Recognition of a Paenibacillus UPF0102 protein by a nanobody

The surface that the nanobody covered on its target, the Paenibacillus UPF0102 protein DFQ01_103282, was made of strands, loops and the edge of a helix. All structures and binding outcomes described here were computed, and none came from an assay.

Target sequence: MIRPKRSRIETGRLGEEAAAAYLATAGYRILSRNWRCKAGEMDIAAEHNGTLVIVEVRTRTLGSSSAFGMAVESIDARKAYKVRLVAEAYIQSNKLYNMPVRCDAITVTLAQDGTAADITQLQGVF

Starting nanobody: EVQLVESGGGLVQPGGSLRLSCAASGRTFSIYRMGWFRQAPGKGRELVASINLVNGYIYYPDSVEGRFTISRDNAKRMVYLQMNSLRAEDTAVYYCAAAVSISGYDSEDYWGQGTQVTVSS

Folding the sequences together gives this model.
Amino acid sequence: MIRPKRSRIETGRLGEEAAAAYLATAGYRILSRNWRCKAGEMDIAAEHNGTLVIVEVRTRTLGSSSAFGMAVESIDARKAYKVRLVAEAYIQSNKLYNMPVRCDAITVTLAQDGTAADITQLQGVF
Amino acid sequence: EVQLVESGGGLVQPGGSLRLSCAASGRTFSIYRMGWFRQAPGKGRELVASINLVNGYIYYPDSVEGRFTISRDNAKRMVYLQMNSLRAEDTAVYYCAAAVSISGYDSEDYWGQGTQVTVSS
Repeated sequence: MIRPKRSRIETGRLGEEAAAAYLATAGYRILSRNWRCKAGEMDIAAEHNGTLVIVEVRTRTLGSSSAFGMAVESIDARKAYKVRLVAEAYIQSNKLYNMPVRCDAITVTLAQDGTAADITQLQGVF
Repeated sequence: EVQLVESGGGLVQPGGSLRLSCAASGRTFSIYRMGWFRQAPGKGRELVASINLVNGYIYYPDSVEGRFTISRDNAKRMVYLQMNSLRAEDTAVYYCAAAVSISGYDSEDYWGQGTQVTVSS
């Protein structure tokens, strides 16, 4: 029996859940998830050692191609700018003016059954 | 560039054990994840264990959970797969794989040539 193929939305949800659990285990305090403003949306906002950490989560599923490493698309200036714009809006909305800010990516690779086969955090890439 | 060399394969009876080794050489400082795949005749490759060398995250699929253990020796640039309670369905060529960070945003895969594991009475 073949498991139904997951949609991109469900894959993203599972990846975000895995990323949030990873951060919590690593000592991050999750402040918000899927926060939205006029400038866009962010996946996770967390606090760690007095730093506000804004996290973009990128998820893929292991396929039959035997790809092993993470499939992280290049982060261009437009994406970095948008991530920072949302981070600034978040700071204003939640009055977090005195915190250093870091913007990270987390890549999640899912197995076919939806469990995380890898989680890699890329700090300060935005 | 990275080269991977597997060893430790062989013929073993059901219920037996084998330990596979993977030696990495070349530009190994950029390796952030290593793992083991297997491929039985006429089937695709499947991941059976991996370890993230940066954060220690380990993964096993259900088919080998509790029987296989991945471990590492960073000083020797080695990764091991301890395979216990072997079954006929574990018969396959086992490949070592490494993921190398190229720029912090991109990665490249490297593969060994494989080592045969045969489980038969």

Numbering runs sequentially along each chain, without an antibody scheme, and residues belong to the binder unless identified as the target's. Each variant was made from, and compared with, the best design so far, called the template.

A98W+S107D changed two CDR3 residues at the margin of the interface, where A98 grazed target F68 and S107 grazed target G69 and M70. In this variant, predicted recognition of the target was much poorer. No reliable complex emerged, perhaps because there was no room for tryptophan or no partner for the new charge.

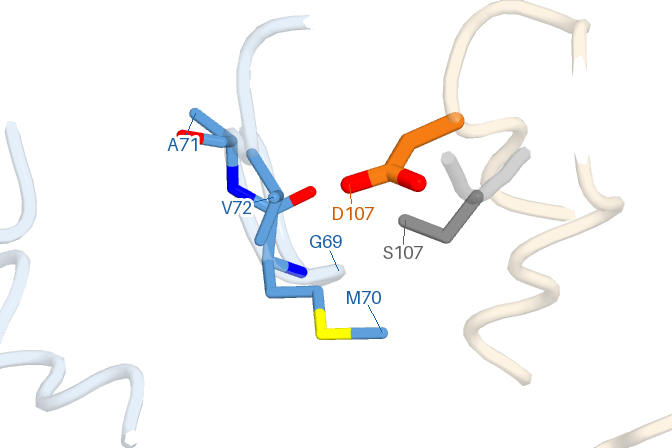
S107D overlaid on the template's pose near target G69 and M70, with the old side chain gray, the new one orange and target residues blue. These views use one predicted model apiece and draw its polar contacts as dashes; the text goes by what most predictions agree on, which may be fewer bonds.

The binder was next altered in CDR1 by Y32H+R33A. Y32 had hydrogen-bonded to the backbone of target M70, while R33 lay against target F68, formed a salt bridge with target D118 and bonded to the backbones of target F68 and A117. The predicted grip was greatly loosened, and the binder could not be placed with confidence. Alanine can replace none of arginine's polar contacts, although the histidine may also have contributed.

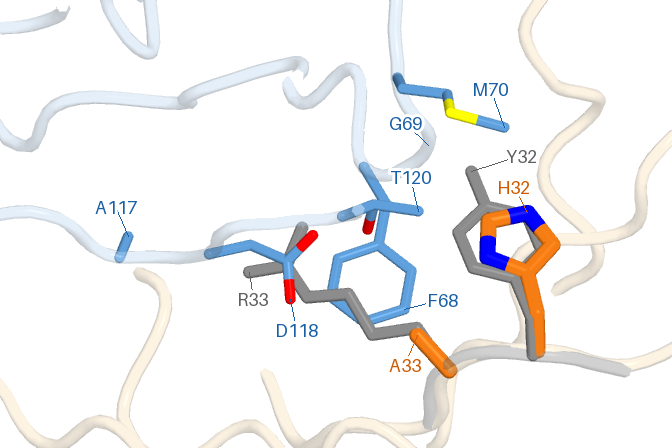
Y32H+R33A overlaid on the template's pose beside target F68, M70 and D118.

N52H+S107N replaced a CDR2 asparagine bonded to target D118 and T120, together with the lightly engaged S107. What it produced was much weaker predicted binding, with no dependable structure. A histidine ring may have fitted badly where a compact amide had linked two target residues, but the mutations were not tested apart.

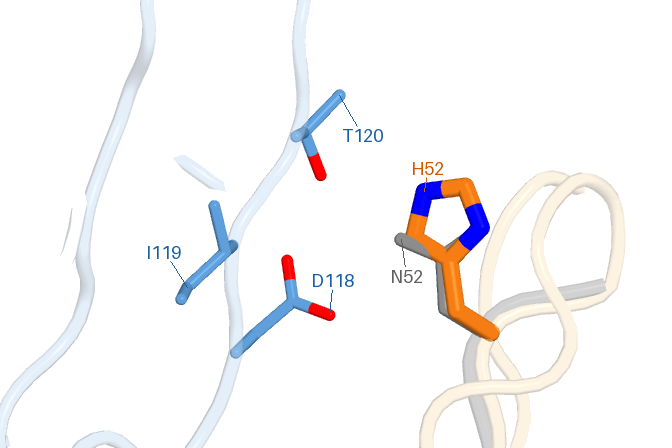
N52H overlaid on the template's pose beside target D118, I119 and T120.

In Y57F+G104P+Y105W+D106E, the original Y57 had rested along target A116 to I119 and bonded to the backbone of target A116. Y105 had met target I75 and V125, while G104 and D106 only brushed target L122 and V72, respectively. Binding was expected to increase, and this variant became the template. F57 kept the packing without the hydrogen bond, and P104 and E106 made only light contact. W105 spread across target R58, V72, I75, A105, L122, V125 and F126. Fuller coverage of this largely hydrophobic patch was a likely source of the gain, though no mutation was isolated.

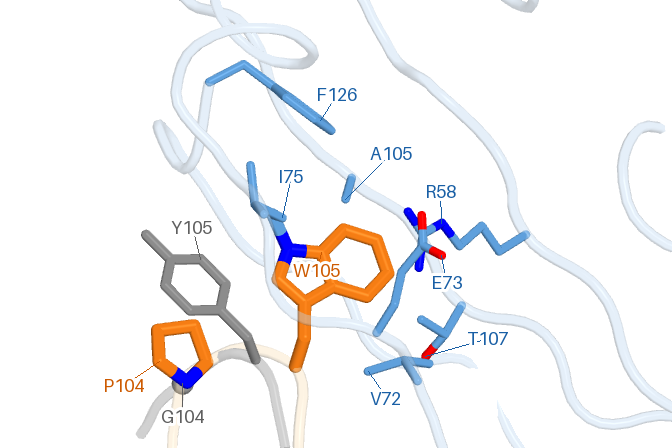
G104P+Y105W near target R58, V72, I75, A105 and F126.

D109A removed a CDR3 carboxylate from a residue that had touched target F68 and bonded to the backbones of target F68 and G69. In the prediction it came out behind the template. A109 merely skimmed target G69, Y32 lost its bond to target M70, and W111 moved from target S66 to S65. The aspartate had probably steadied this target loop by accepting hydrogen bonds, which a methyl group cannot do.

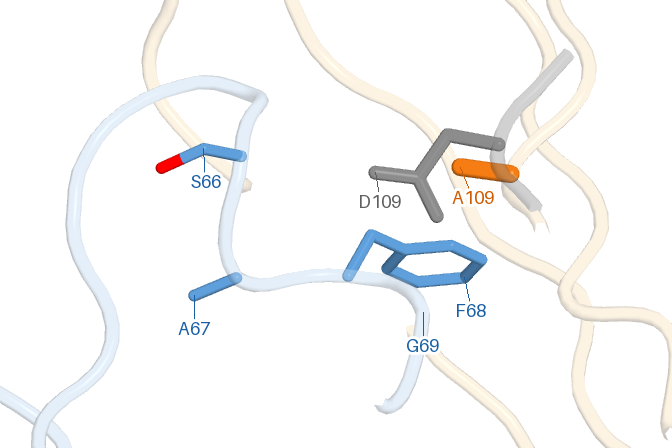
D109A beside target A67, F68 and G69.

S50F+N52G+Y59E+E106R fell mostly in CDR2. S50 had touched target F68 and bonded to the backbone of target A117, and N52 had bonded to target D118, T120 and the I119 backbone. Y59 had covered target A111 and A117, and E106 had grazed target V72. Predicted recognition was far poorer, and the binding mode was unresolved. Crowding at position 50, the missing amide and a charge against two alanines were all plausible causes.

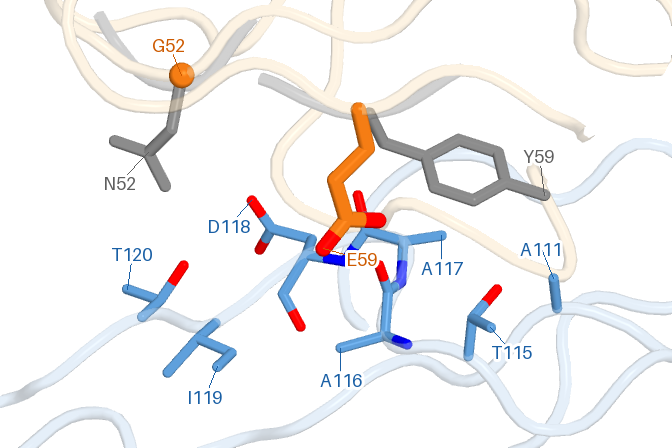
N52G+Y59E overlaid on the template's pose near target A111, A117, D118 and T120.

R33Y altered only the arginine that spanned target F68, A117 and D118. The modelled grip was sharply loosened, leaving no credible complex. Tyrosine is large and can form hydrogen bonds, but it is rigid and uncharged, so the position appeared to need a flexible cation that could reach target D118.

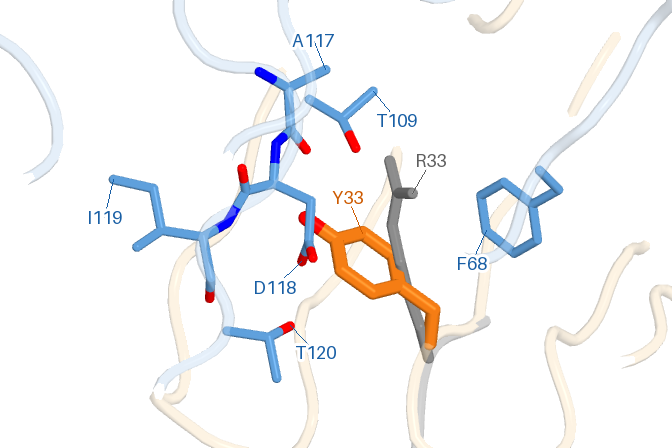
R33Y overlaid on the template's pose near target F68, A117 and D118.

F57Y+W105E+S107T+D109P restored the tyrosine along target A116 to I119 and replaced the tryptophan on the hydrophobic patch. It also changed S107, now bonded to the backbone of target M70, and the loop-binding D109. The result was much weaker predicted binding, without a trustworthy structure. Y57 had been accommodated in the starting design, so suspicion fell mainly on the charge at 105 and the proline at 109.

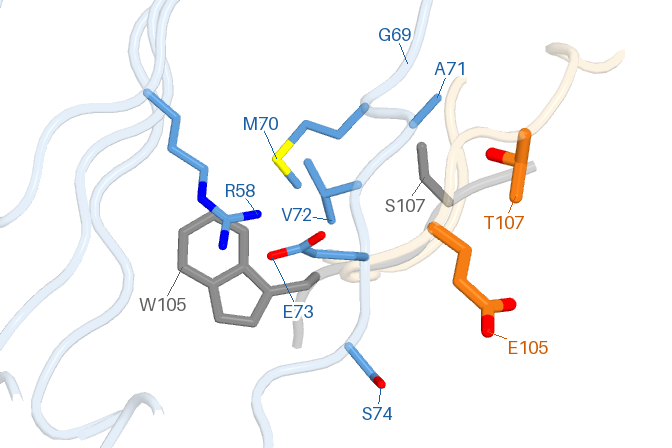
W105E+S107T overlaid on the template's pose near target R58, M70 and V72.

V54D+S101R changed a CDR2 and a CDR3 residue, neither of which had been in lasting contact with the target. Binding was expected to rise, and both mutations were carried forward. D54 still made no consistent contact, while R101 lightly reached target T120 and L122. W105 gained contact with target S74, and W111 left target S66. These small changes did not clearly explain the gain.

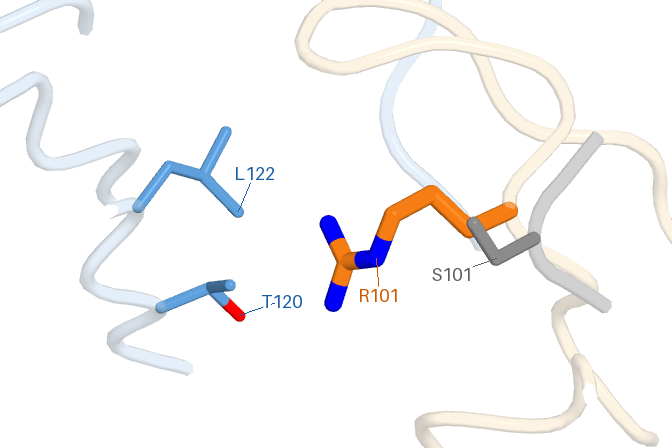
S101R near target T120 and L122.

Y32V+D109T replaced two residues that held the target's loop by its backbone, Y32 at target M70 and D109 at target F68 and G69. The variant was predicted to fall far behind the template. V32 no longer engaged the target, and T109 kept only the bond to target F68. The shorter residue at 32 and the neutral one at 109 probably left the loop less secure.

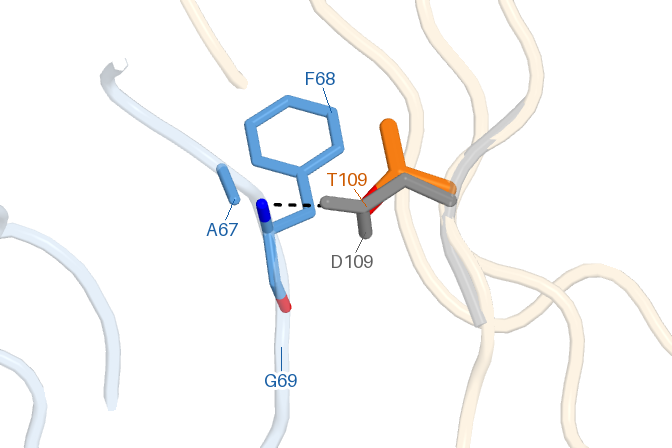
D109T beside target A67, F68 and G69.

E106K reversed the charge of a residue that had brushed target M70, A71, V72 and S74. Predicted recognition was better, and the variant became the template. K106 made no persistent contact, so direct interactions did not account for the result. Removing an acid from the vicinity of target E73 may have helped. Arginine here had been tried only alongside major CDR2 changes, which obscured its own effect.

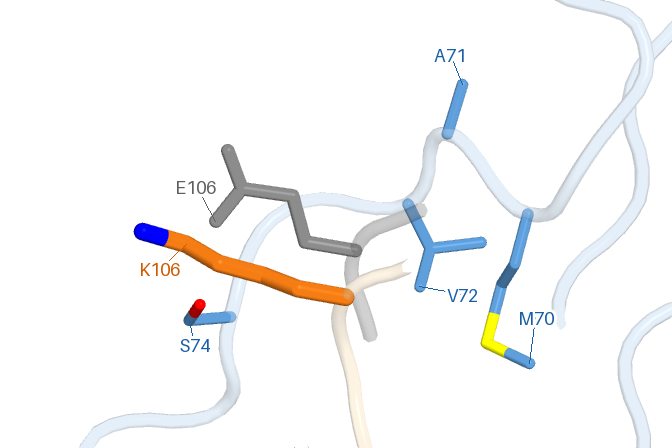
E106K near target M70, A71, V72 and S74.

P104K+W105I+S107D+D109P altered much of CDR3. P104 had skimmed target M70, L122 and V125, W105 had covered the hydrophobic patch, and S107 and D109 had bonded to the target's loop backbone. The predicted grip was greatly loosened, and the binder shifted position. K104 grazed target S74 and I105 lost the patch, while D107 and P109 touched target M70 and F68, respectively, without hydrogen bonds. R33 also lost its bond to target A117, and N55 its packing against target Y22. New contacts from L47 and W111 apparently could not compensate.

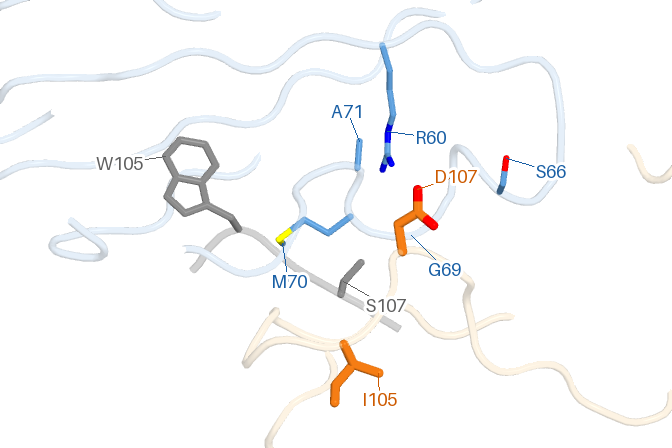
W105I+S107D near target R60, G69 and M70, with the earlier binder overlaid on the new pose.

G35L+N52V+Y59F+K106Y replaced a glycine just touching target F68, the asparagine bonded to target D118, I119 and T120, the tyrosine over target A111 and A117, and the free lysine. It produced much weaker predicted binding and no convincing placement. Valine lacks asparagine's hydrogen-bonding side chain, and leucine may have crowded target F68, but the individual effects remained unknown.

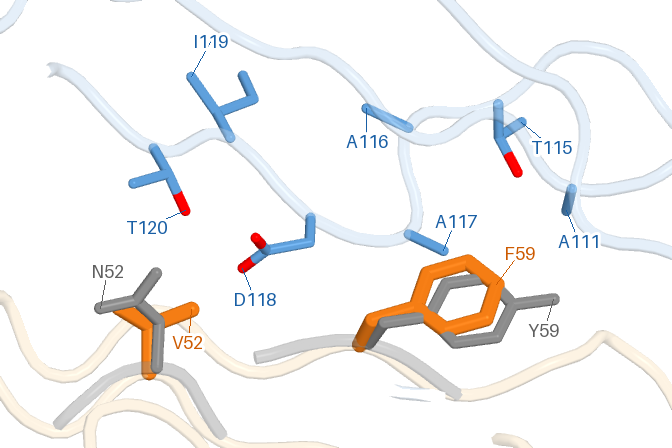
N52V+Y59F overlaid on the template's pose near target A111, A117, D118 and T120.

In Y32K+N52D+F57E+R101Y, the outgoing Y32 had bonded to and leaned on target M70, and N52 and F57 had lined target A116 to T120. R101 had grazed target M70, T120 and L122. Binding was expected to decrease steeply, and the complex could not be modelled reliably. Two new acids near target D118 could have been repelled, adding to the loss of aromatic packing.

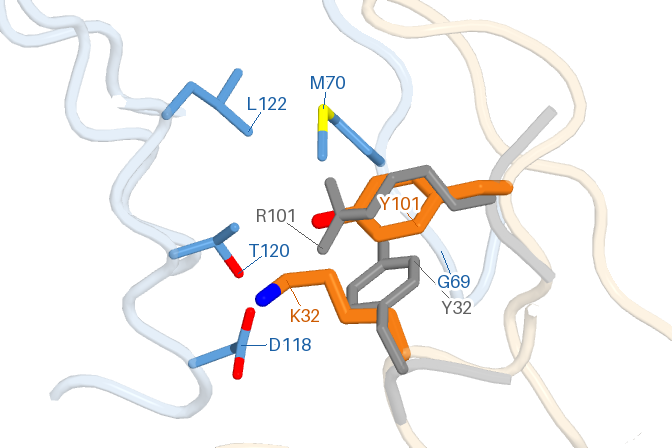
Y32K+R101Y overlaid on the template's pose near target M70, T120 and L122.

G35Y+Y59D changed the glycine beside target F68 and the tyrosine covering target A111 and A117. It came out far behind the template in the prediction, with its position on the target uncertain. A ring at 35 may have taken space needed by target F68, and aspartate would make a poor cover for nonpolar alanines.

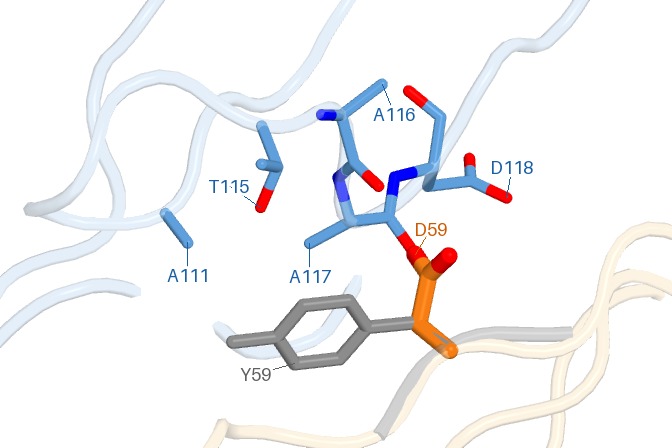
Y59D overlaid on the template's pose near target A111, A116 and A117.

R101S returned the starting serine to a position where arginine had only brushed target M70, T120 and L122. Predicted recognition was much poorer, and no well-defined complex remained. The arginine therefore mattered in this template and may have driven the gain from V54D+S101R. Its light contacts did not explain so large an effect, particularly as earlier designs had accommodated serine.

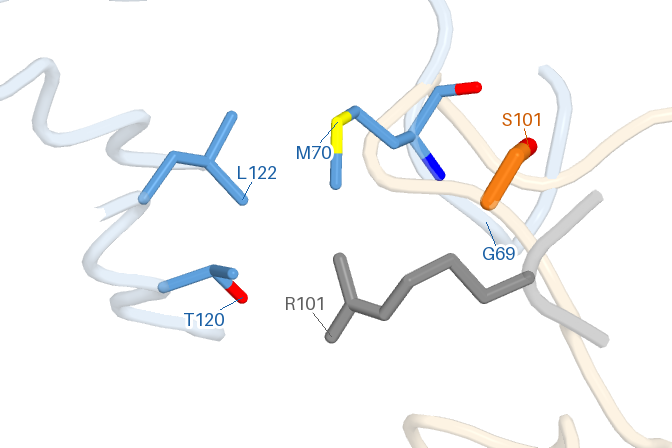
R101S overlaid on the template's pose near target M70, T120 and L122.

G35V+N55V altered the glycine next to target F68 and a CDR2 asparagine that had bonded to target Y22 and the I119 backbone while also resting against that tyrosine. The modelled grip was greatly loosened. V55 still touched target Y22 but made neither hydrogen bond. V35 now pressed against target F68 as R33 lost its packing there, and the bonds from R33 to target A117 and Y32 to target M70 disappeared. Y59 gained contact with target A116, but added nonpolar contact seemed a poor exchange for the polar network.

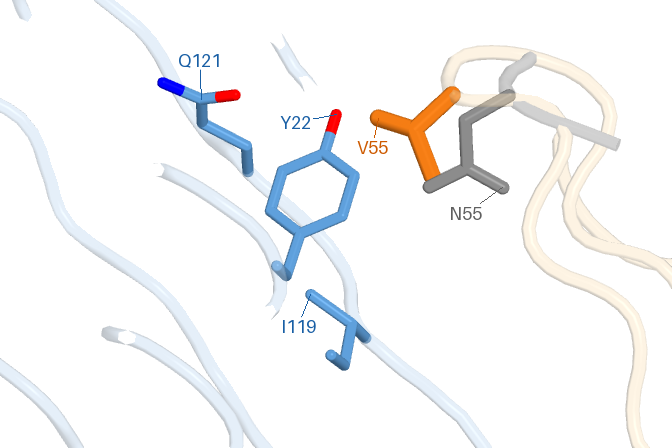
N55V near target Y22, I119 and Q121.

R33K exchanged one cation for another at the position that engaged target F68, A117 and D118, close to the like-charged target R60. It produced essentially unaltered predicted binding, and the template was retained. K33 lost the backbone bond to target A117 but kept the other interactions, including the salt bridge to target D118. Together with R33Y, this suggested that charge and reach mattered more than the guanidinium group itself.

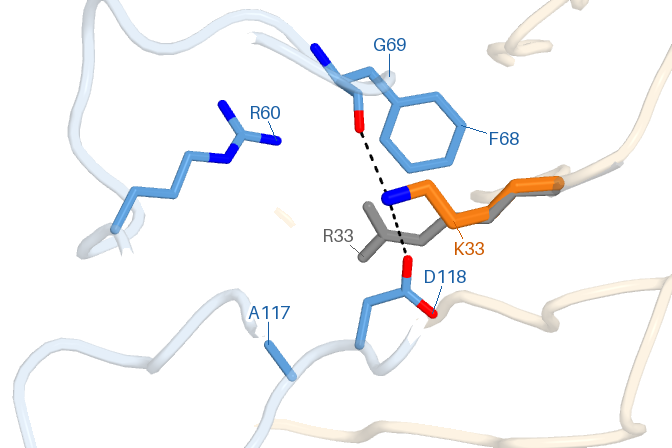
R33K near target R60, F68, A117 and D118.

The best design overall was the template established by E106K. Relative to the start it carried V54D+Y57F+S101R+G104P+Y105W+D106K, and it was predicted to bind far better, through a confidently modelled interface.

Final nanobody: EVQLVESGGGLVQPGGSLRLSCAASGRTFSIYRMGWFRQAPGKGRELVASINLDNGFIYYPDSVEGRFTISRDNAKRMVYLQMNSLRAEDTAVYYCAAAVRISPWKSEDYWGQGTQVTVSS

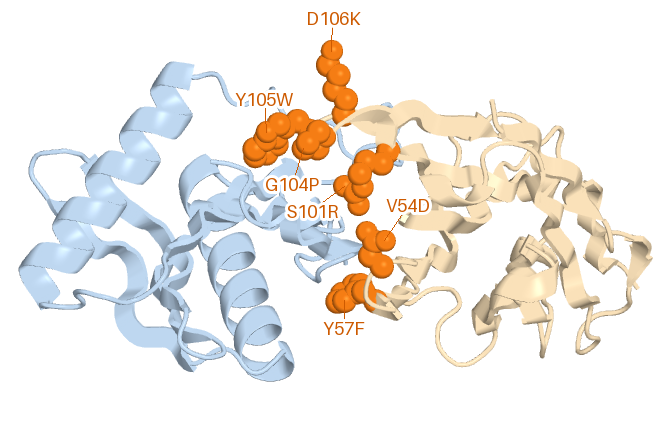
The final complex, with the target pale blue, the binder pale orange and side chains that differ from the start shown as orange spheres.

The predictions favored a binder that surrounded target F68 with F37, S50, A97 and A99 while holding the adjoining loop backbone through Y32, S107 and D109. They also favored a long cation at 33, either arginine or lysine, to pair with target D118. Along the neighboring stretch of the target, the best design used asparagines at 52 and 55 for hydrogen bonds and aromatic rings at 57 and 59 for packing, and it laid tryptophan 105 over the hydrophobic patch around target I75 and V125. Arginine was preferred to serine at 101, and lysine to glutamate at 106, despite little direct contact.

The clearest changes to avoid were loss of the charge at 33, the carboxylate at 109 or the arginine at 101. On the weaker evidence of combined mutations, the predictions also disfavored enlarging G35, replacing either asparagine, shrinking W105 and putting acids on the nonpolar contacts at 57, 59 and 105.